The starting design was a 90-residue minibinder directed at a TonB C-terminal domain-containing protein from a Rhodanobacter species.

Target: MLLALIPLSASAAQCTKAFMRGGEVTKFDPLAHKALDARYRITDVDPGKRPFVSPKPIAGEMPSAPNSSDGQPIHGYVLLAYVVTTSGYAESPTIVEASNARLSTLALAATETWRFQPGKVDGAEVCIVAMQEFEF

Starting design: MNPKEARAKFREIRRLMAKADPELAPIANPVRKREDGRFEVEYKLGPNSPFAETYILIISEEELEEILELAQNGEYEEALEMMEELREKR

Predicted starting complex, target first:
């Protein structure tokens, strides 16, 4: 039994609550909610009413388009949602929309390289819902 | 115009501007539609870079179409100036 090694598992979510940049109640981004509602209690924040600082990436890479066997770049897009933790990592990356499954794989892999300065609400570091579109 | 259509227009703006200078081409993240009908967009300037500065753009459908038209006409500096004028303060 290896329960002492549970912290090594990336499957355990650090966050249970996350904040999302939004506005009035009717301005929720339904794509981010649809992607993450099963895993997080999401609170929308109107940055015009509460101080909101988006997470800032400090290290990592964006994916590059792969070439096909004839040297042509593969084109398309991927829209990804994730939670930036207070430890500065992307948690629970989820494909929201993608034109191509191979591009989805590259986008998900890229999130593993990312490190962030955490976002803030009311001056406190909190877990923040983010979305990223990759264009290839 | 819905958010998916707005995202497509931002992708075209980026495609056009990246041909001239990848560091000037915006990368638009999620687009959401506000109650007042304007779009709220988090975007970055430059190529795939985690260090690119992130901006918030509050933009009407008409303003987005004007920026796209500027990019289609090769008026990239004017397109960027218009985007900068529409930034929400950070």
């Amino acid at each position: 039994m290896l329960l002492a090694l549970i912290p090594l598992s990336a499957s355990a979510a650090q966050c249970t609550k996350a904040f999302m940049r939004g506005g009035e109640v009717t301005k929720f981004d339904p794509l981010a909610h649809k992607a993450l509602d099963a895993r997080y209690r999401i609170t929308d924040v109107d940055p015009g009413k509460r101080p909101f600082v988006s997470p800032k990436p400090i290290a990592g890479e964006m994916p590059s388009a792969p070439n096909s066997s004839d040297g042509q770049p593969i084109h398309g897009y991927v829209l990804l949602a994730y939670v930036v933790t207070t430890s500065g990592y992307a948690e629970s990356p989820t494909i929201v929309e993608a034109s191509n499954a191979r591009l989805s794989t590259l986008a998900l892999a890229a999130t593993e390289t990312w490190r962030f300065q955490p976002g803030k609400v009311d001056g406190a570091e909190v877990c923040i819902v983010a979305m990223q579109e990759f264009e290839f | 115009m819905n958010p998916k259509e707005a995202r497509a227009k931002f992708r075209e703006i980026r495609r056009l501007m990246a041909k001239a200078d990848p560091e000037l081409a915006p990368i638009a993240n999620p687009v959401r539609k506000r109650e007042d009908g304007r779009f709220e967009v988090e975007y970055k300037l430059g190529p795939n870079s985690p260090f690119a500065e992130t901006y918030i753009l509050i933009i009407s459908e008409e303003e987005l179409e004007e920026i796209l038209e500027l990019a289609q006409n090769g008026e990239y500096e004017e397109a960027l100036e218009m985007m900068e004028e529409l930034r929400e303060k950070r």

The binder's first helix laid R7, R11 and R14 against the target's E97, E133 and E135, respectively. On its first strand, N29 and P30 met target Q132 and M131. A binder loop set P50 and F51 against target residues 57–59, while binder E40, I56 and E88 surrounded target R21.

All structures and outcomes here come from computational prediction and may differ from real binding. Each variant was built on, and compared with, the best design so far, called the reference.

## Variant 1

The A28->Y + N48->V variant was predicted to bind less well. Binder A28, on the first strand, had grazed target E133, and N48, in a loop, had grazed target M62. The variant had no reliable pose, so neither the added bulk nor the lost amide could be singled out.

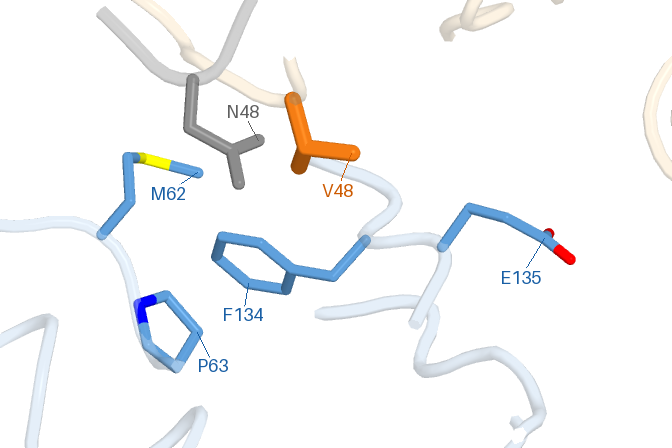
N48->V near target M62, F134 and E135, with the old side chain gray, the new one orange and target residues blue. Here and below, any dashes link polar atoms that lie close in one sampled model; some don't hold up in repeat predictions, and the text doesn't count them.

## Variant 2

N2->T + I27->T + K33->E + P50->L gave a better predicted binder. In the binder's loop, proline had rested on target P57 alone, whereas leucine also reached G60, M62 and W114, a largely nonpolar patch suited to a longer aliphatic side chain. Binder T2 and T27 made no lasting contact, and E33 just brushed target T26. Leucine was a plausible, untested source of the gain, and all four replacements entered the reference.

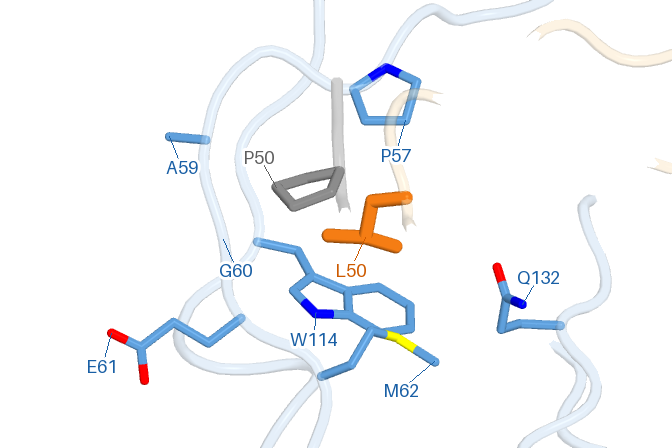
P50->L among target P57, G60, M62 and W114.

## Variant 3

With R14->L + N48->H, the binder was expected to hold the target less firmly. Leucine could not reproduce the salt bridge from binder R14 to target E135, and histidine put a ring where N48 had skimmed target M62, Q132, E133 and E135. Either might have mattered, but no dependable pose emerged.

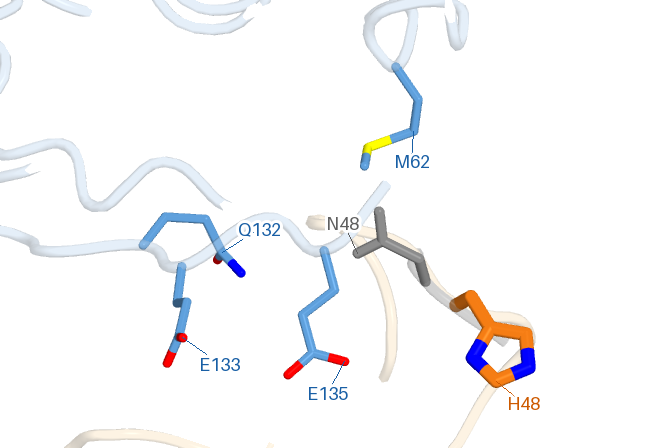
N48->H beside target M62, Q132, E133 and E135.

## Variant 4

Predicted binding after R11->M + R34->E + E35->D + R90->L was far worse than that of the reference. Binder R11 had packed against target Y77 and paired with E133, and methionine lacked the charge for that pairing. Binder R34 and E35 had only grazed the loop around target V25, while R90 had lain near the like-charged target R21. Losing the salt bridge was a likely cause, although the pose was too uncertain to tell.

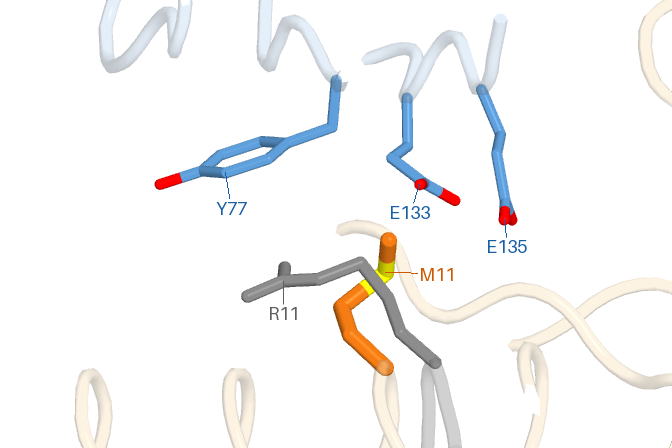
R11->M near target Y77, E133 and E135.

## Variant 5

Modelled binding of the R34->L variant was essentially unchanged. At this first-strand position, arginine had brushed target V25, and leucine brushed V25 and T26, suggesting that the charge mattered little. The reference was kept.

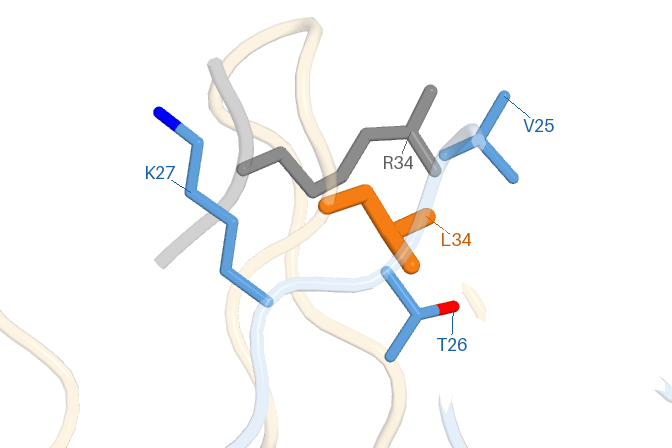
R34->L beside target V25, T26 and K27.

## Variant 6

E88->L brought no real change in predicted binding. Near the binder's C-terminus, E88 had only skirted target R21 in this reference, so little was apparently lost when leucine made no steady contact. It was not adopted.

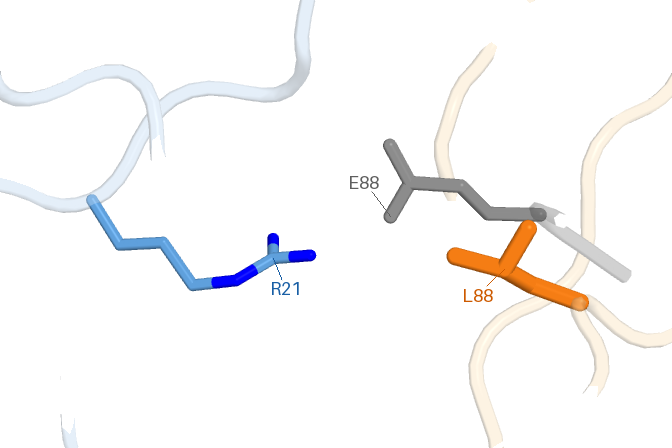
E88->L near target R21.

## Variant 7

With P30->N + L80->E, the binder was predicted to hold the target far more firmly, and this became the reference. Binder residue 30 packed against target M131 before and after, while residue 80, in the third helix, stayed off the interface. Binder N29 regained a hydrogen bond to target Q132, but K4 and R7 lost their interactions with target E97. Removing a proline may have favored the strand's geometry, though the contacts did not explain so large a gain or separate the two replacements.

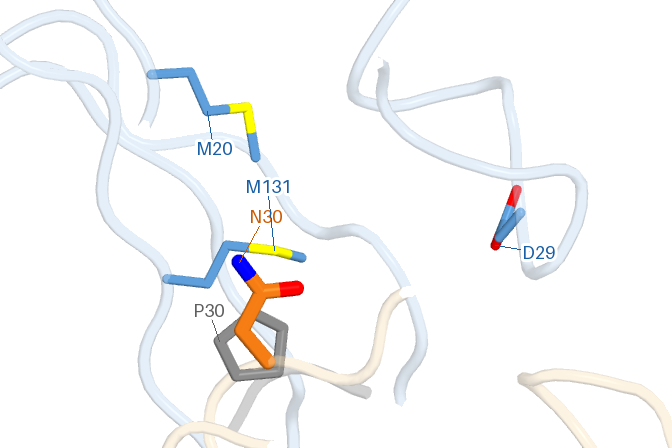
P30->N near target M20, D29 and M131.

## Variant 8

Computed binding after A20->G was on par with that of the reference, which was retained. Neither residue made steady contact with the target from this position in the first helix.

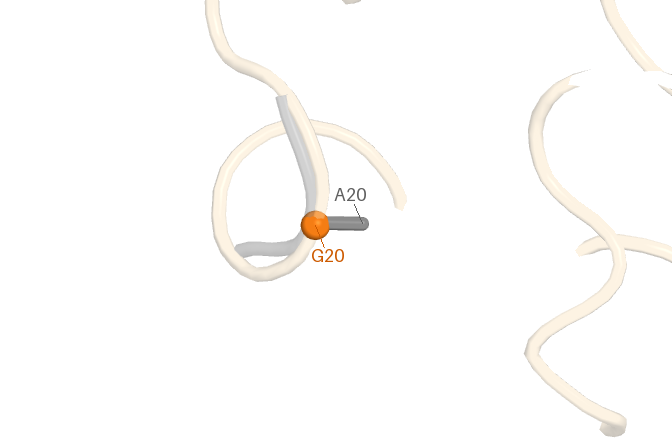
A20->G, with no target residue close enough to be drawn.

## Variant 9

In the K4->E + R11->H + V31->F + F51->V variant, predicted binding was severely impaired. Binder H11 still packed on target Y77, but offered a hydrogen bond to E133 in place of arginine's salt bridges to E97 and E133. Binder V51 merely grazed target P57, where phenylalanine had covered P57, I58 and A59. These losses seemingly outweighed new backbone hydrogen bonding between binder F31 and target D29, and a light touch of binder E4 on target L31.

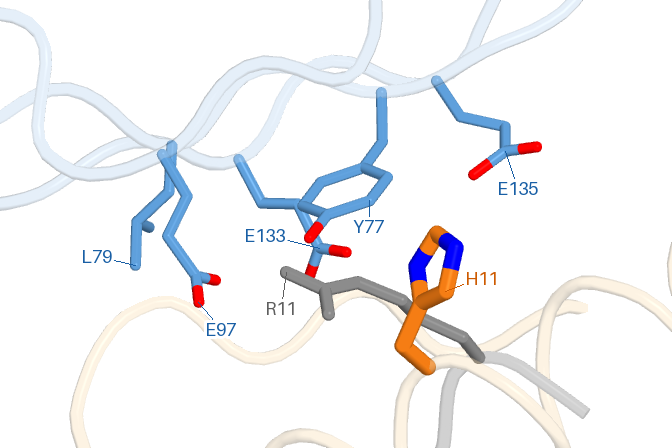
R11->H among target Y77, L79, E97, E133 and E135.

## Variant 10

E35->P left predicted binding about the same. In the loop after the binder's first strand, glutamate had made no lasting contact, while proline packed against target E24. The added contact brought no clear benefit, and the reference stood.

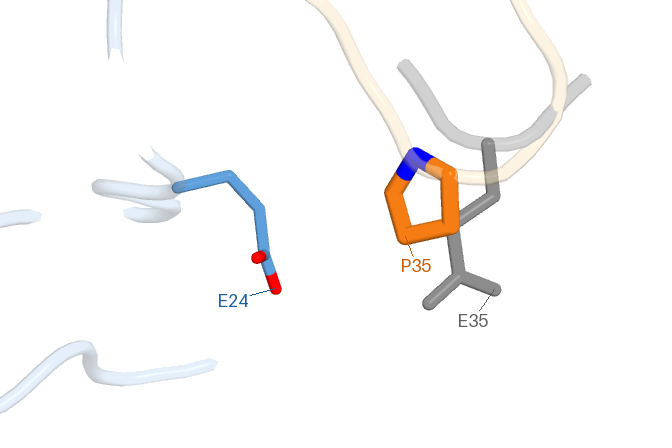
E35->P beside target E24.

## Variant 11

With R32->H, the binder was expected to hold the target about as firmly. From the first strand, arginine had hydrogen-bonded to the backbone of target R21. Histidine bonded to the backbone of target G23 instead and packed on G22 and T26. The exchange appeared even and was not kept.

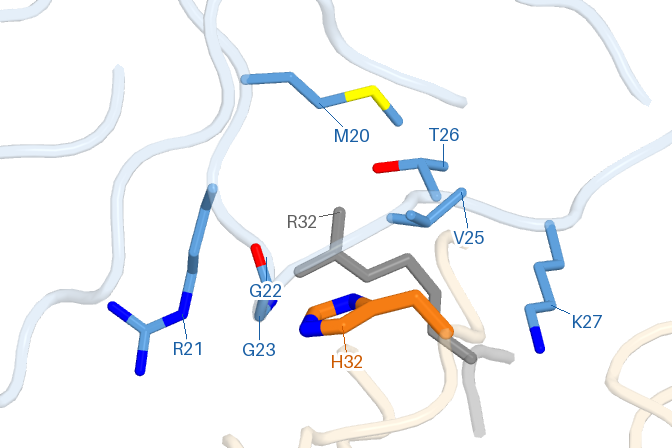
R32->H near target R21, G22, G23 and T26.

## Variant 12

Predicted binding after M82->K roughly matched that of the reference. Both side chains, in the binder's third helix, lacked steady target contacts, and methionine was retained.

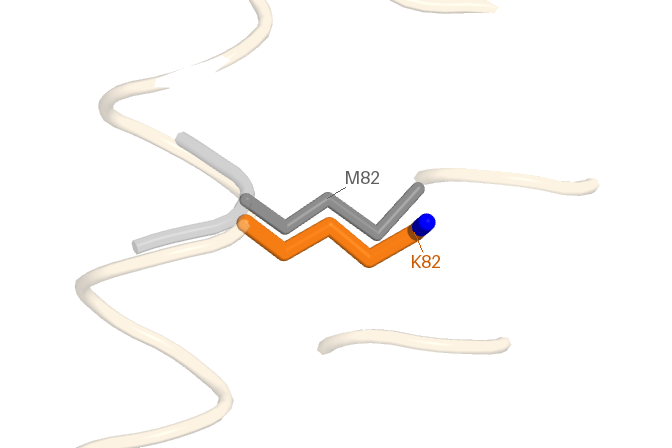
M82->K, with no target residue within drawing range.

## Variant 13

The S49->P variant showed little change in modelled binding. In the binder's loop, serine had skimmed target M62, whereas the nonpolar proline ring packed on M62 and F134. Neighboring binder L50 gained target F134 but lost G60, which binder F51 picked up. This reshuffling gave no clear advantage, so serine stayed.

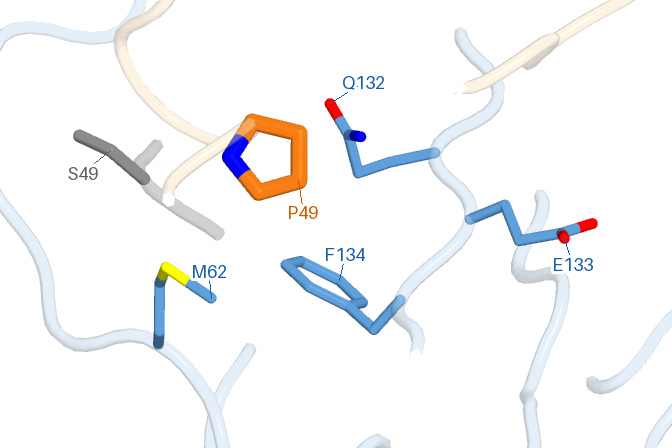
S49->P beside target M62 and F134.

## Variant 14

E40->M gave a better predicted binder and joined the reference. On the second strand, glutamate had formed a salt bridge with target R21, whereas methionine only brushed R21, G22 and V25. Meanwhile, binder R32 gained packing on target M20 and a salt bridge to target D44, and binder R7 paired again with target E97. The benefit may have been indirect, with removal of the binder's acid freeing R32 to engage the target.

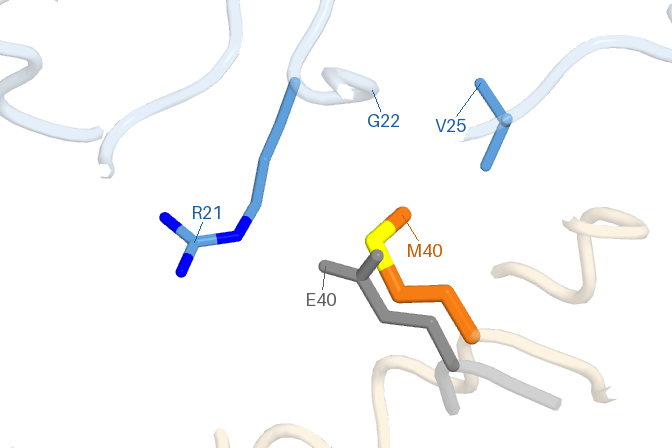
E40->M near target R21, G22 and V25.

## Variant 15

With R11->H + F51->I, the binder was predicted to hold the target far less firmly. Binder H11 kept neither arginine's packing on target Y77 nor its salt bridges to E97 and E133. Binder I51 still covered target P57, I58 and A59. This pointed to the shorter, largely uncharged histidine as the main cause, although it was never tested alone.

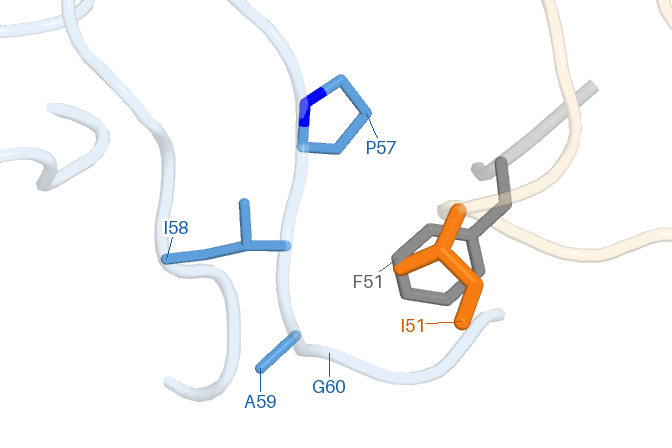
F51->I against target P57, I58 and A59.

## Variant 16

Predicted binding after E35->P, now alongside M40, was better than that of the reference, and the proline was adopted. Glutamate had grazed target E24, V25 and T26, while proline again packed on E24. This time binder R32 also gained a hydrogen bond to the backbone of target T26 and packing on F28, and binder R11 packed on target E133, although L50 lost target M62. Since the same replacement had been neutral earlier, its value appeared to depend on the surroundings created by M40.

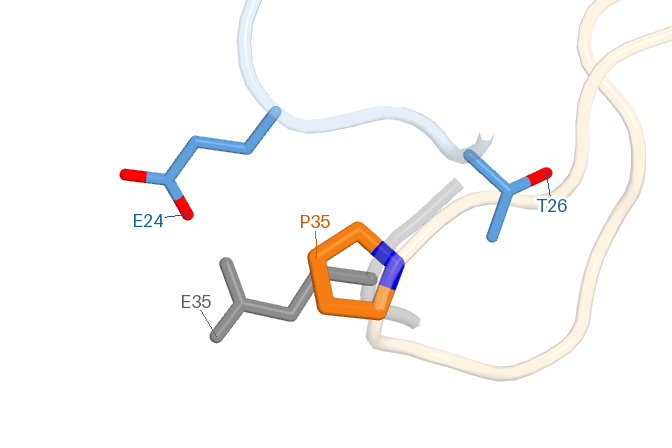
E35->P near target E24 and T26.

## Variant 17

The R14->Y + E33->R variant was predicted to bind much less well. Binder Y14 still packed on target E135 but could not form a salt bridge. Binder R33 kept the backbone-to-backbone hydrogen bond with target T26, but lost glutamate's packing and other hydrogen bonding there. Either loss could have contributed.

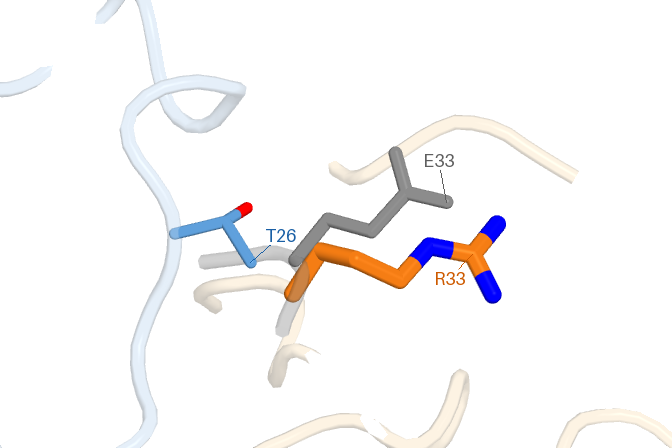
E33->R beside target T26.

## The final design

Variant 16 was the best overall, with a confidently modelled interface and far better predicted binding than the start. It carried N2->T + I27->T + P30->N + K33->E + E35->P + E40->M + P50->L + L80->E.

Final design: MTPKEARAKFREIRRLMAKADPELAPTANNVRERPDGRFMVEYKLGPNSLFAETYILIISEEELEEILELAQNGEYEEAEEMMEELREKR

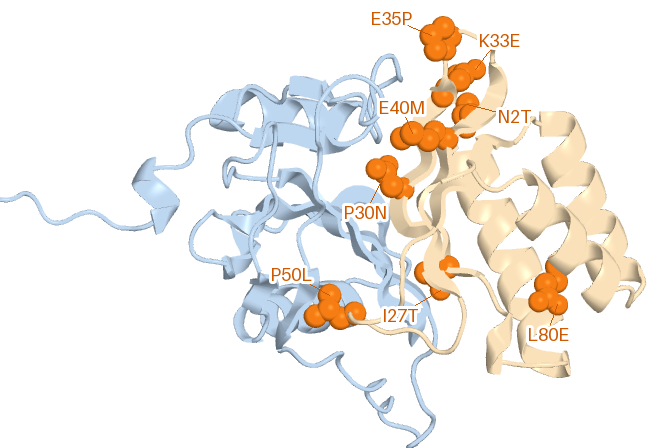
The whole final complex, with the target pale blue, the binder pale orange and side chains that differ from the start as orange spheres.

The predictions favor long, positively charged side chains at binder positions 7, 11 and 14, facing target E97, E133 and E135. They also favor nonpolar bulk in the binder's loop, with L50 on target P57, W114 and F116, and F51 on target residues 57–59. Along the target's strand from M131 to E135, binder N29 and N48 supplied hydrogen bonds and N30 supplied packing.

Around target residues 20–28, the favored arrangement has binder R32 hydrogen-bonding to the backbone and reaching D44, E33 pairing with T26, and uncharged residues at 35 and 40, best tried together as proline and methionine. A salt bridge from position 40 to target R21 appeared dispensable, and single replacements at binder positions 20, 34, 49, 82 and 88 made little difference.

The predictions argue against removing binder R11 or R14, or replacing N48 or F51. Every variant that did so fared worse, although each carried other replacements that may have shared responsibility.